# Designing a minibinder for LAMTOR5

The target is a metazoan homolog of LAMTOR5, a subunit of the Ragulator complex. Its binding site combines the exposed edge of a β-strand, a largely hydrophobic helix face beside it, and the loop that joins them.

Target sequence: MEKDLESHVDDVMSEHGVVGVMCTDDQGLSLIAKGTANPATAGFVQNLAESARKLYPDSEQQPVICLESDACNLLIKSQNKVTIAVHKVPS

Starting binder, 76 residues long: NKVLTLTVEPQTPADGPLAPNPEEILTEMARIMIRIMFGVDVEPDEVELDVEERIVTIDGEERKIHTVDVPAIKHN

Computed backbone of the complex, before any changes:
Amino acid sequence: MEKDLESHVDDVMSEHGVVGVMCTDDQGLSLIAKGTANPATAGFVQNLAESARKLYPDSEQQPVICLESDACNLLIKSQNKVTIAVHKVPS
Amino acid sequence: NKVLTLTVEPQTPADGPLAPNPEEILTEMARIMIRIMFGVDVEPDEVELDVEERIVTIDGEERKIHTVDVPAIKHN
């Protein structure tokens, strides 16, 4: 699992505009952190995923969350009990 | 006027309705994201939401998405 996850993270880090990536488990532990992603925020990333689940309680998958600003963008997606946070430069 | 835009998009087309009283949840989500992105802890009353619900078609299915405007970070 970790090897497949790290390969996926490396692919995401290679995408245009991506400056940081972090993955957390369902306990809030940082599994991988690269670039501008701060592993100390892993608990906040997990809290965000849990709040998103509360927002759509009947959904089987958590929603994709995107925060856009003129300084940077943050994308959050959860799958298979892993949450990935992607930091991108503004589009 | 600088506004942060929070978009919450379901991953599957078979979404149920939003939770009751979603503004509190959306406010908390925005505060957490600002903490992650900017390292700033904003108070709940510093987050002003303008929640919009839109219907889009993804993979041939209609889905509801929610976009909110969040004020730019006022600190520093």

All structures and binding outcomes here are computational predictions, and none comes from an assay.

In the starting design, the binder's first strand pairs with the target's edge strand through backbone hydrogen bonds to Val64, Cys66 and Glu68. The binder's helix lies along the target helix from about Phe44 to Leu55, and a binder loop wraps around target Leu55 and Tyr56. Each candidate is made from the best design so far and compared with it.

## Candidate 1: L6K

Binder Leu6, on the pairing strand, rests against target Leu67. How does a lysine here change binding?

It sharply erodes predicted binding. The candidate cannot be placed on the target with confidence, so there are no new contacts to interpret. A likely cause is the cost of stripping water from a charged group to set it against a hydrophobic side chain. Leu6 stays.

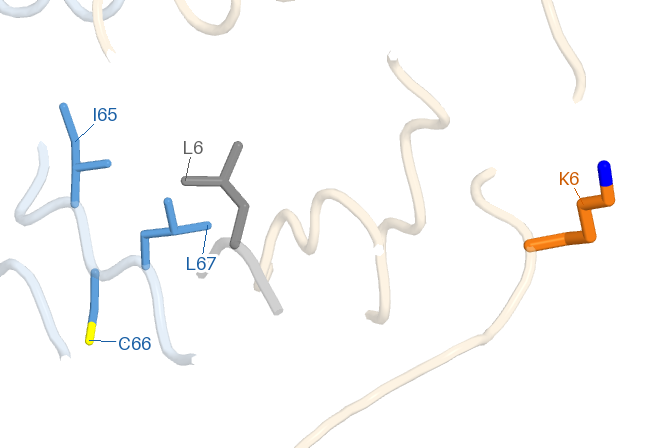
L6K laid onto the earlier design's pose near target Ile65, Cys66 and Leu67, with the old side chain gray, the new one orange and target residues blue. These views use one predicted model apiece and draw its polar contacts as dashes; the text counts only contacts that most of the models share.

## Candidate 2: Q11E + M33D

Binder Gln11, in the loop, touches target Gln61 and Val64 and hydrogen-bonds to the backbone of Gln62 and Ser78. Met33, on the binder helix, meets target Leu48, Ile65, Leu67 and Leu74. Is binding worse or better with both made acidic?

Neither; predicted binding is about the same. Glu11 keeps its packing but loses the hydrogen bonds, and Asp33 reaches only target Leu48 and Leu67. The contacts do not explain why a charge is tolerated among these leucines. Neither mutation is kept.

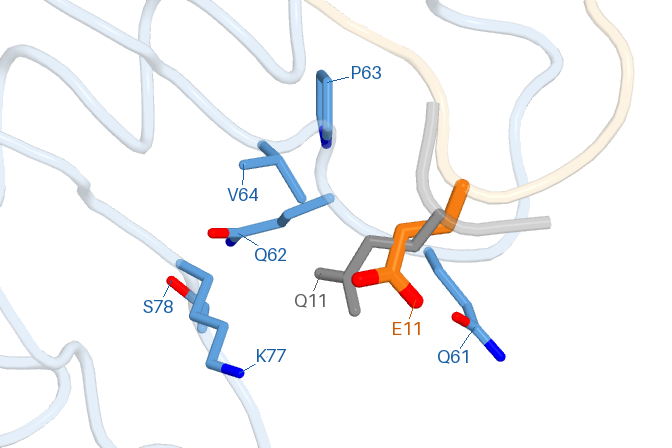
Q11E beside target Gln61, Gln62, Val64 and Ser78.

## Candidate 3: G16I + M37F

Gly16, in the binder loop, only grazes target Tyr56 and Asp58. Met37, on the binder helix, lies against target Leu67, Cys72, Asn73 and Leu74. Does this pair of mutations cost us any binding?

No, predicted binding improves. Ile16 settles against target Tyr56 and Ser59, and Phe37 against Leu67, Ser69 and Cys72. Isoleucine offers packing surface that glycine lacks, and a rigid ring may suit the target's sheet, but either mutation could be responsible. This becomes the best design so far.

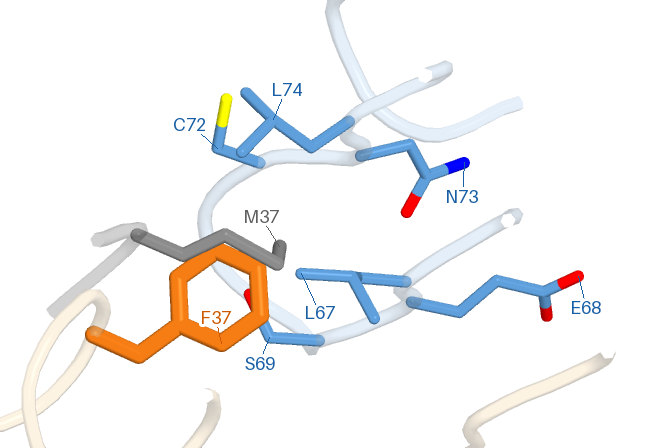
M37F among target Leu67, Ser69, Cys72 and Leu74.

## Candidate 4: M29H

Met29 extends from the binder helix to Leu48, Ser51 and Ala52 on the target helix and Ile65 on the target strand. What does histidine in its place do to binding?

Predicted binding falls steeply. His29 keeps the helix contacts, adds target Leu55 and hydrogen-bonds to the backbone of Leu48, but it misses Ile65. The new hydrogen bond probably cannot repay the cost of burying a stiff, polar ring where a flexible, nonpolar chain fits. Met29 stays.

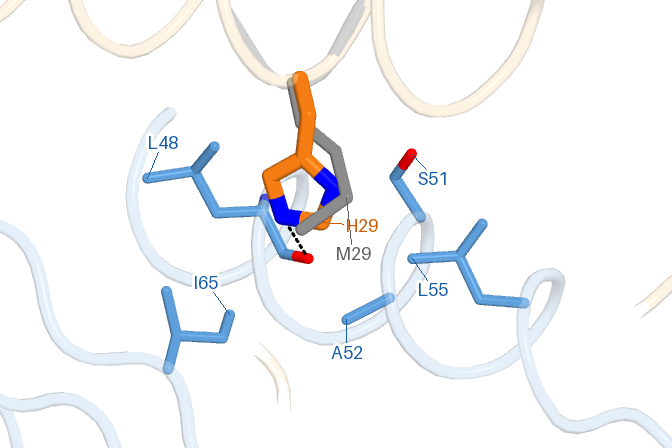
M29H with target Leu48, Ser51, Ala52, Leu55 and Ile65.

## Candidate 5: E9A + P10L + I32G

Binder Glu9 pairs through its backbone with target Val64, and binder Pro10 leans on target Tyr56. Ile32, on the binder helix, covers target Phe44, Asn47 and Leu48. Is binding worse or better with all three replaced?

Worse, in the prediction. The binder shifts and its strand slips out of register, so that Ala9 pairs with target Cys66. Leu10 touches target Tyr56 and Ile65, while Gly32 has no lasting contact. Losing proline's rigidity may allow the slip, and glycine removes packing and tends to destabilize helices, but these effects cannot be separated. All three mutations are dropped.

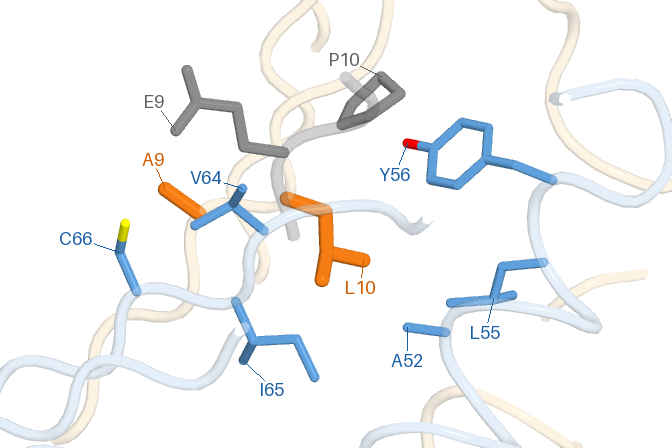
P10L and E9A near target Tyr56, Val64, Ile65 and Cys66, with the old binder laid onto the candidate's pose.

## Candidate 6: L6F

Binder Leu6 still has target Leu67 as its packing partner. Does a phenylalanine here cost anything in binding?

No cost; modelled binding holds at about the same level. Phe6 also rests on target Leu67. Set beside the lysine result, this suggests that the position needs hydrophobic character but allows some freedom in size. With no clear gain, Leu6 is retained.

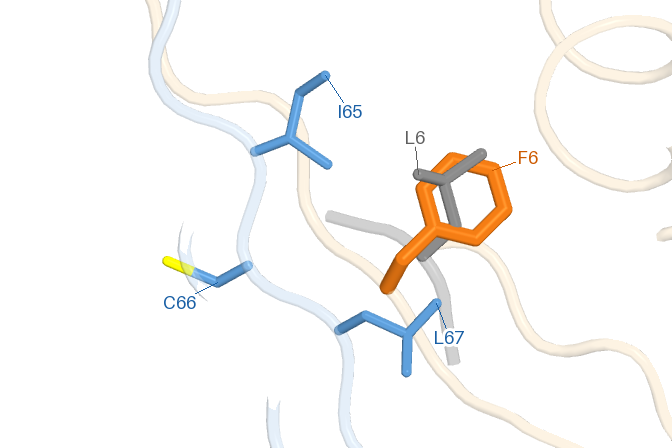
L6F next to target Ile65, Cys66 and Leu67.

## Candidate 7: M29I + R35E

Binder Met29 spans target Leu48, Ser51, Ala52 and Ile65. Further along the binder helix, Arg35 lies against target Phe44. How do these two mutations change binding?

They weaken predicted binding. Glu35 still touches target Phe44, but Ile29 reaches only Leu48 and Ser51. The shorter, branched side chain may leave the pocket partly empty, though the charge reversal at position 35 could also contribute. Neither is carried forward.

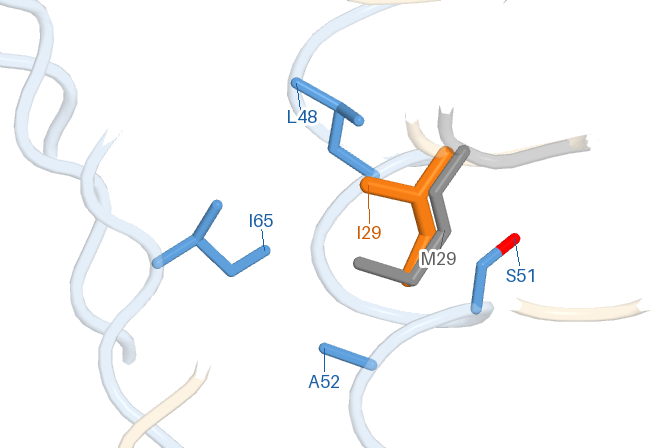
M29I with target Leu48, Ser51, Ala52 and Ile65.

## Candidate 8: M29V

Here the only change is to binder Met29, which bridges the target helix and target Ile65. Is binding worse or better with valine?

It is predicted to be worse. Like isoleucine, Val29 touches target Leu48 and Ser51 but falls short of Ala52 and Ile65. Together with histidine, these replacements suggest that the pocket favors a side chain that is long and flexible as well as nonpolar. Met29 stays.

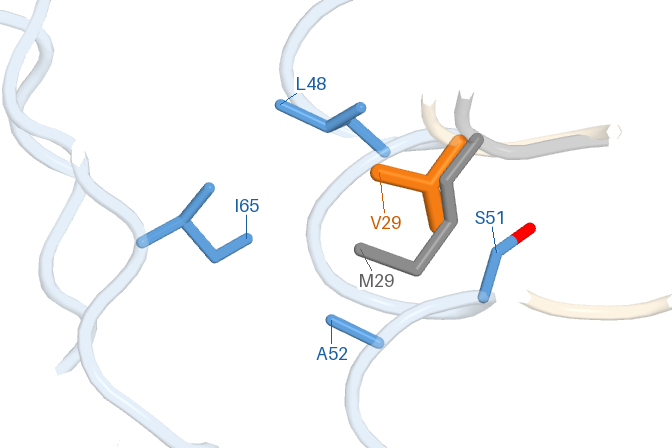
M29V with target Leu48, Ser51, Ala52 and Ile65.

## Candidate 9: V8G + L18N

Val8 on the binder strand and Leu18 in its loop both press against target Leu55 and Tyr56, and Val8 also meets target Pro63. Do these mutations cost us binding?

Yes, a great deal of predicted binding is lost. Gly8 makes no persistent contact, and Asn18 trades packing for a backbone hydrogen bond with target Leu55 and a hydrogen bond to Asp58. The binder moves and the strand pairing slips again. Hydrophobic cover over target Leu55 and Tyr56 may help hold the pose, and glycine may also loosen the strand. The pair is discarded.

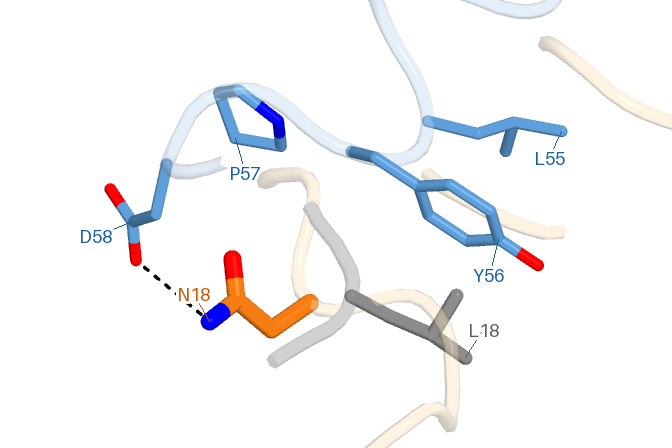
L18N beside target Leu55, Tyr56, Pro57 and Asp58.

## Candidate 10: L4A

Binder Leu4, near the start of the pairing strand, touches target Ser69. How does trimming it to alanine change binding?

It boosts predicted binding. Ala4 merely brushes target Glu68, but binder Phe37 gains contact with target Glu68 and Leu74, and the backbone of binder Lys64 hydrogen-bonds to target Tyr56. One reading is that the smaller residue gives Phe37 room to settle. L4A joins G16I and M37F in the best design so far.

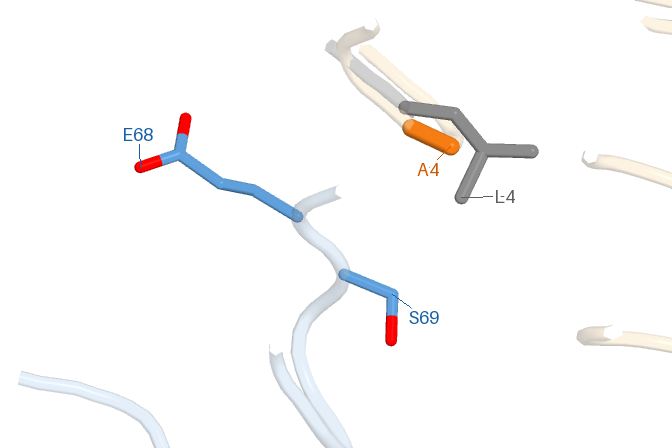
L4A near target Glu68 and Ser69.

## Candidate 11: E9D + I32L + P71L

Binder Glu9 pairs with target Val64, and binder Ile32 sits on target Phe44, Asn47 and Leu48. Pro71, on the binder's third strand, has no regular contact with the target. Is binding worse or better with these three mutations?

Far better, by prediction. Asp9 and Leu32 keep the same partners, and Leu71 stays off the interface. In the binder loop, Gln11, Thr12 and Ala19 gain contact with target Pro63, Tyr56 and Pro57, respectively. Meanwhile binder Val8 loses some packing, and binder His66 loses its hydrogen bond to target Tyr56.

Leucine generally suits a helix better than isoleucine does, and removing a proline can make a strand more regular, so the binder may present its surface better. The contacts alone do not explain the size of the gain or show which mutation supplies it. All three are carried forward.

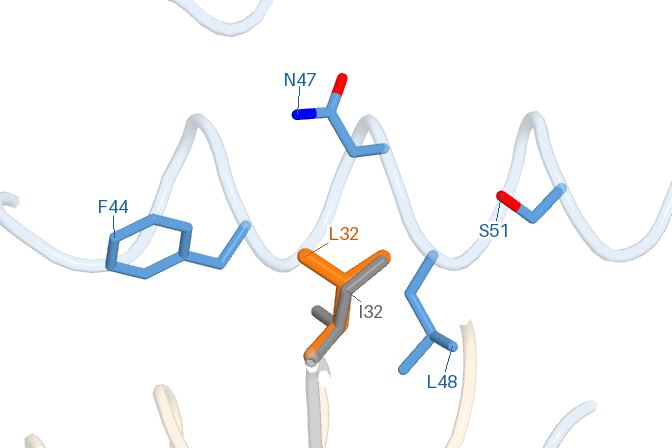
I32L against target Phe44, Asn47, Leu48 and Ser51.

## Candidate 12: I16G + L18A + I36L

In the binder loop, Ile16 now touches target Asp58 and Ser59, while Leu18 covers target Leu55 and Tyr56. Ile36, on the binder helix, meets target Phe44 and Val45. Does changing all three cost any binding?

Yes, predicted binding declines. Gly16 and Ala18 only skim the target, and Leu36 keeps target Phe44 but exchanges Val45 for Leu74. Binder Thr12 also loses packing against target Tyr56 and Ser59. A more loosely seated loop is a plausible cause, although position 36 may share the blame. None is kept.

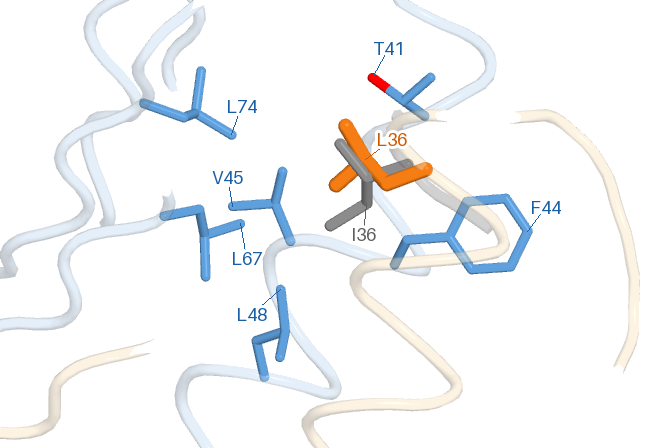
I36L among target Phe44, Val45, Leu48 and Leu74.

## Candidate 13: M33S

In the best design so far, binder Met33 rests on target Leu67. What does a serine here do to binding?

It greatly erodes computed binding. Ser33 still touches target Leu67, but binder Thr12 loses its contacts with target Tyr56 and Ser59. A small polar residue might leave a gap, yet aspartate is tolerated here in candidate 2, alongside Q11E. The need for methionine may therefore depend on the surrounding mutations, which the contacts do not settle. Met33 stays.

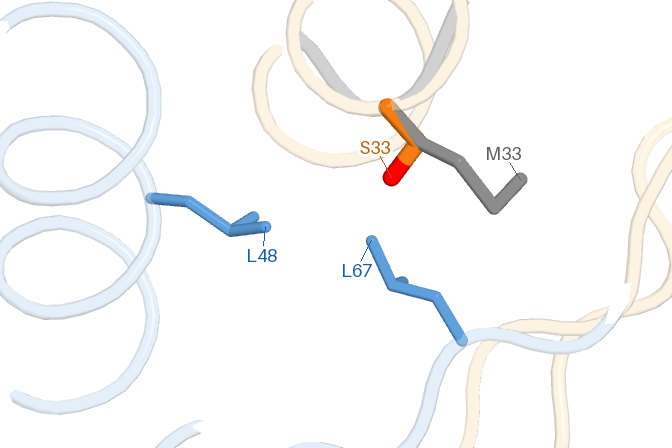
M33S with target Leu48 and Leu67.

## Candidate 14: T12Y + M33Y

Binder Thr12 nestles among target Tyr56, Ser59 and Gln61 and hydrogen-bonds to Ser59, while binder Met33 touches target Leu67. Is binding worse or better with tyrosine at both positions?

Much worse, according to the prediction. Tyr12 is left with only a glancing contact at target Gln61. Tyr33 meets target Leu67, Ser69 and Leu74 and hydrogen-bonds to Ser69 and the Cys72 backbone, but binder Phe37 loses target Leu67 and Glu68. One ring may be too large for the loop site, the other may crowd Phe37, or both. The pair is dropped.

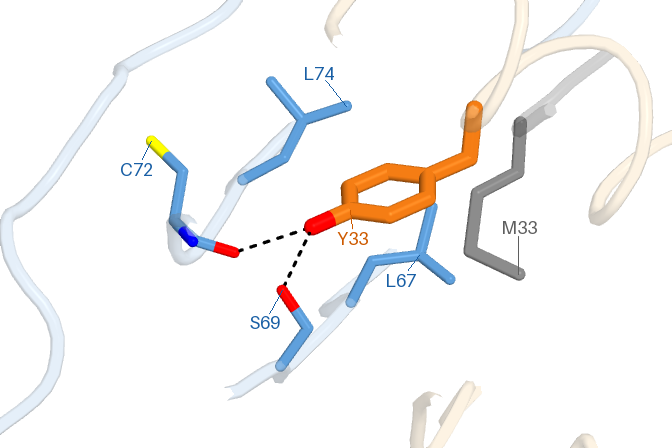
M33Y with target Leu67, Ser69, Cys72 and Leu74.

## Candidate 15: E28K

Glu28, on the binder helix, is just within reach of target Ser51. Does reversing its charge cost us anything in binding?

No, predicted binding holds about level. Lys28 forms a hydrogen bond to target Asn47, but at the rim of an interface water competes for such bonds, which probably limits their value. Glu28 is retained.

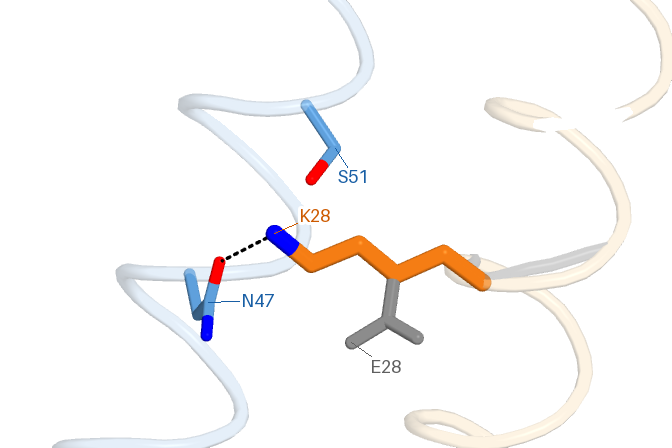
E28K near target Asn47 and Ser51.

## Candidate 16: Q11E + L18I + I36V

Binder Gln11 lies against target Pro63 and Val64, binder Leu18 against target Leu55 and Tyr56, and binder Ile36 against target Phe44 and Val45. How do these three mutations change binding?

They reduce predicted binding. Glu11 gains a salt bridge with target Lys77 but loses Pro63. Ile18 keeps the same partners, and Val36 no longer reaches target Val45. Binder Thr12 again parts from target Tyr56 and Ser59. The lost contacts appear to outweigh the salt bridge, though no single mutation can be blamed. None is carried forward.

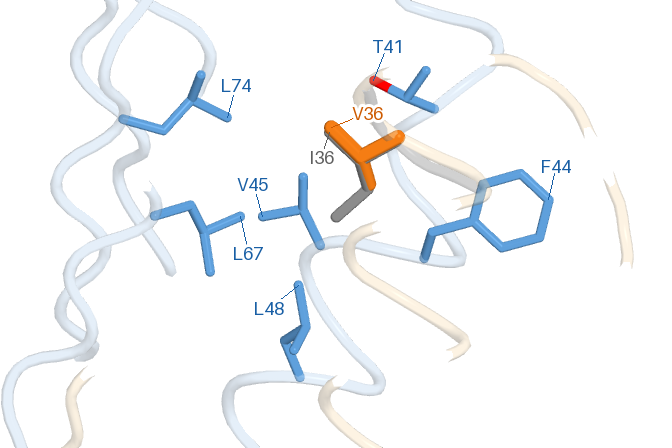
I36V among target Thr41, Phe44, Val45 and Leu48.

## The resulting design: L4A + E9D + G16I + I32L + M37F + P71L

Candidate 11 is the best overall. It is predicted to bind far better than the starting design, and its interface is modelled with confidence.

Final sequence: NKVATLTVDPQTPADIPLAPNPEEILTEMARLMIRIFFGVDVEPDEVELDVEERIVTIDGEERKIHTVDVLAIKHN

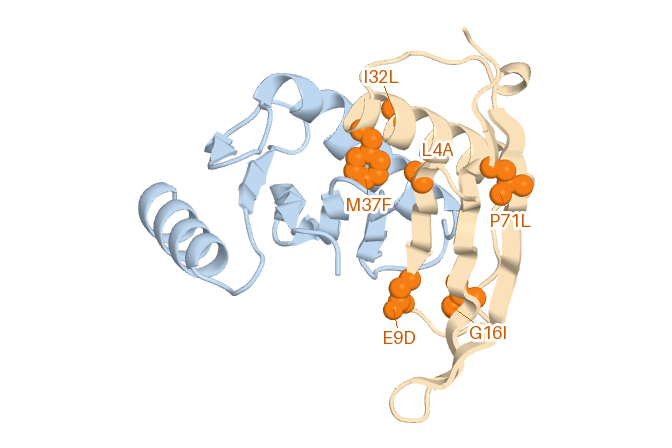
The whole final complex, with the target pale blue, the binder pale orange and the side chains that differ from the start shown as orange spheres.

## What this target wants from a binder

The predictions favor a binder strand held in register, with positions 5, 7 and 9 pairing with the backbone of target Glu68, Cys66 and Val64. Binder position 6 suits leucine or phenylalanine against target Leu67, and position 4 does better with alanine than with leucine.

On the binder helix, they favor a closely fitted hydrophobic face. Met29 reaches target Ala52 and outperforms every replacement tried, and Met33 is preferred over serine against target Leu67 in the final design. Binder Leu32 and Ile36 cover target Phe44, and binder Phe37 lies on the target's sheet, although these three positions are tested only alongside other mutations.

In the binder loop, the favored arrangement has Pro10 and Leu18 against target Tyr56, a compact Thr12 hydrogen-bonded to target Ser59, and Ile16 packed nearby. This evidence also comes from combined mutations.

The predictions argue against lysine at binder position 6, short branched or polar residues at 29, tyrosines at 12 and 33 together, and combinations that cut packing residues 8, 18 or 32 down to glycine or alanine. Across these candidates, preserving a snug nonpolar fit does more for predicted binding than adding a side-chain hydrogen bond or salt bridge.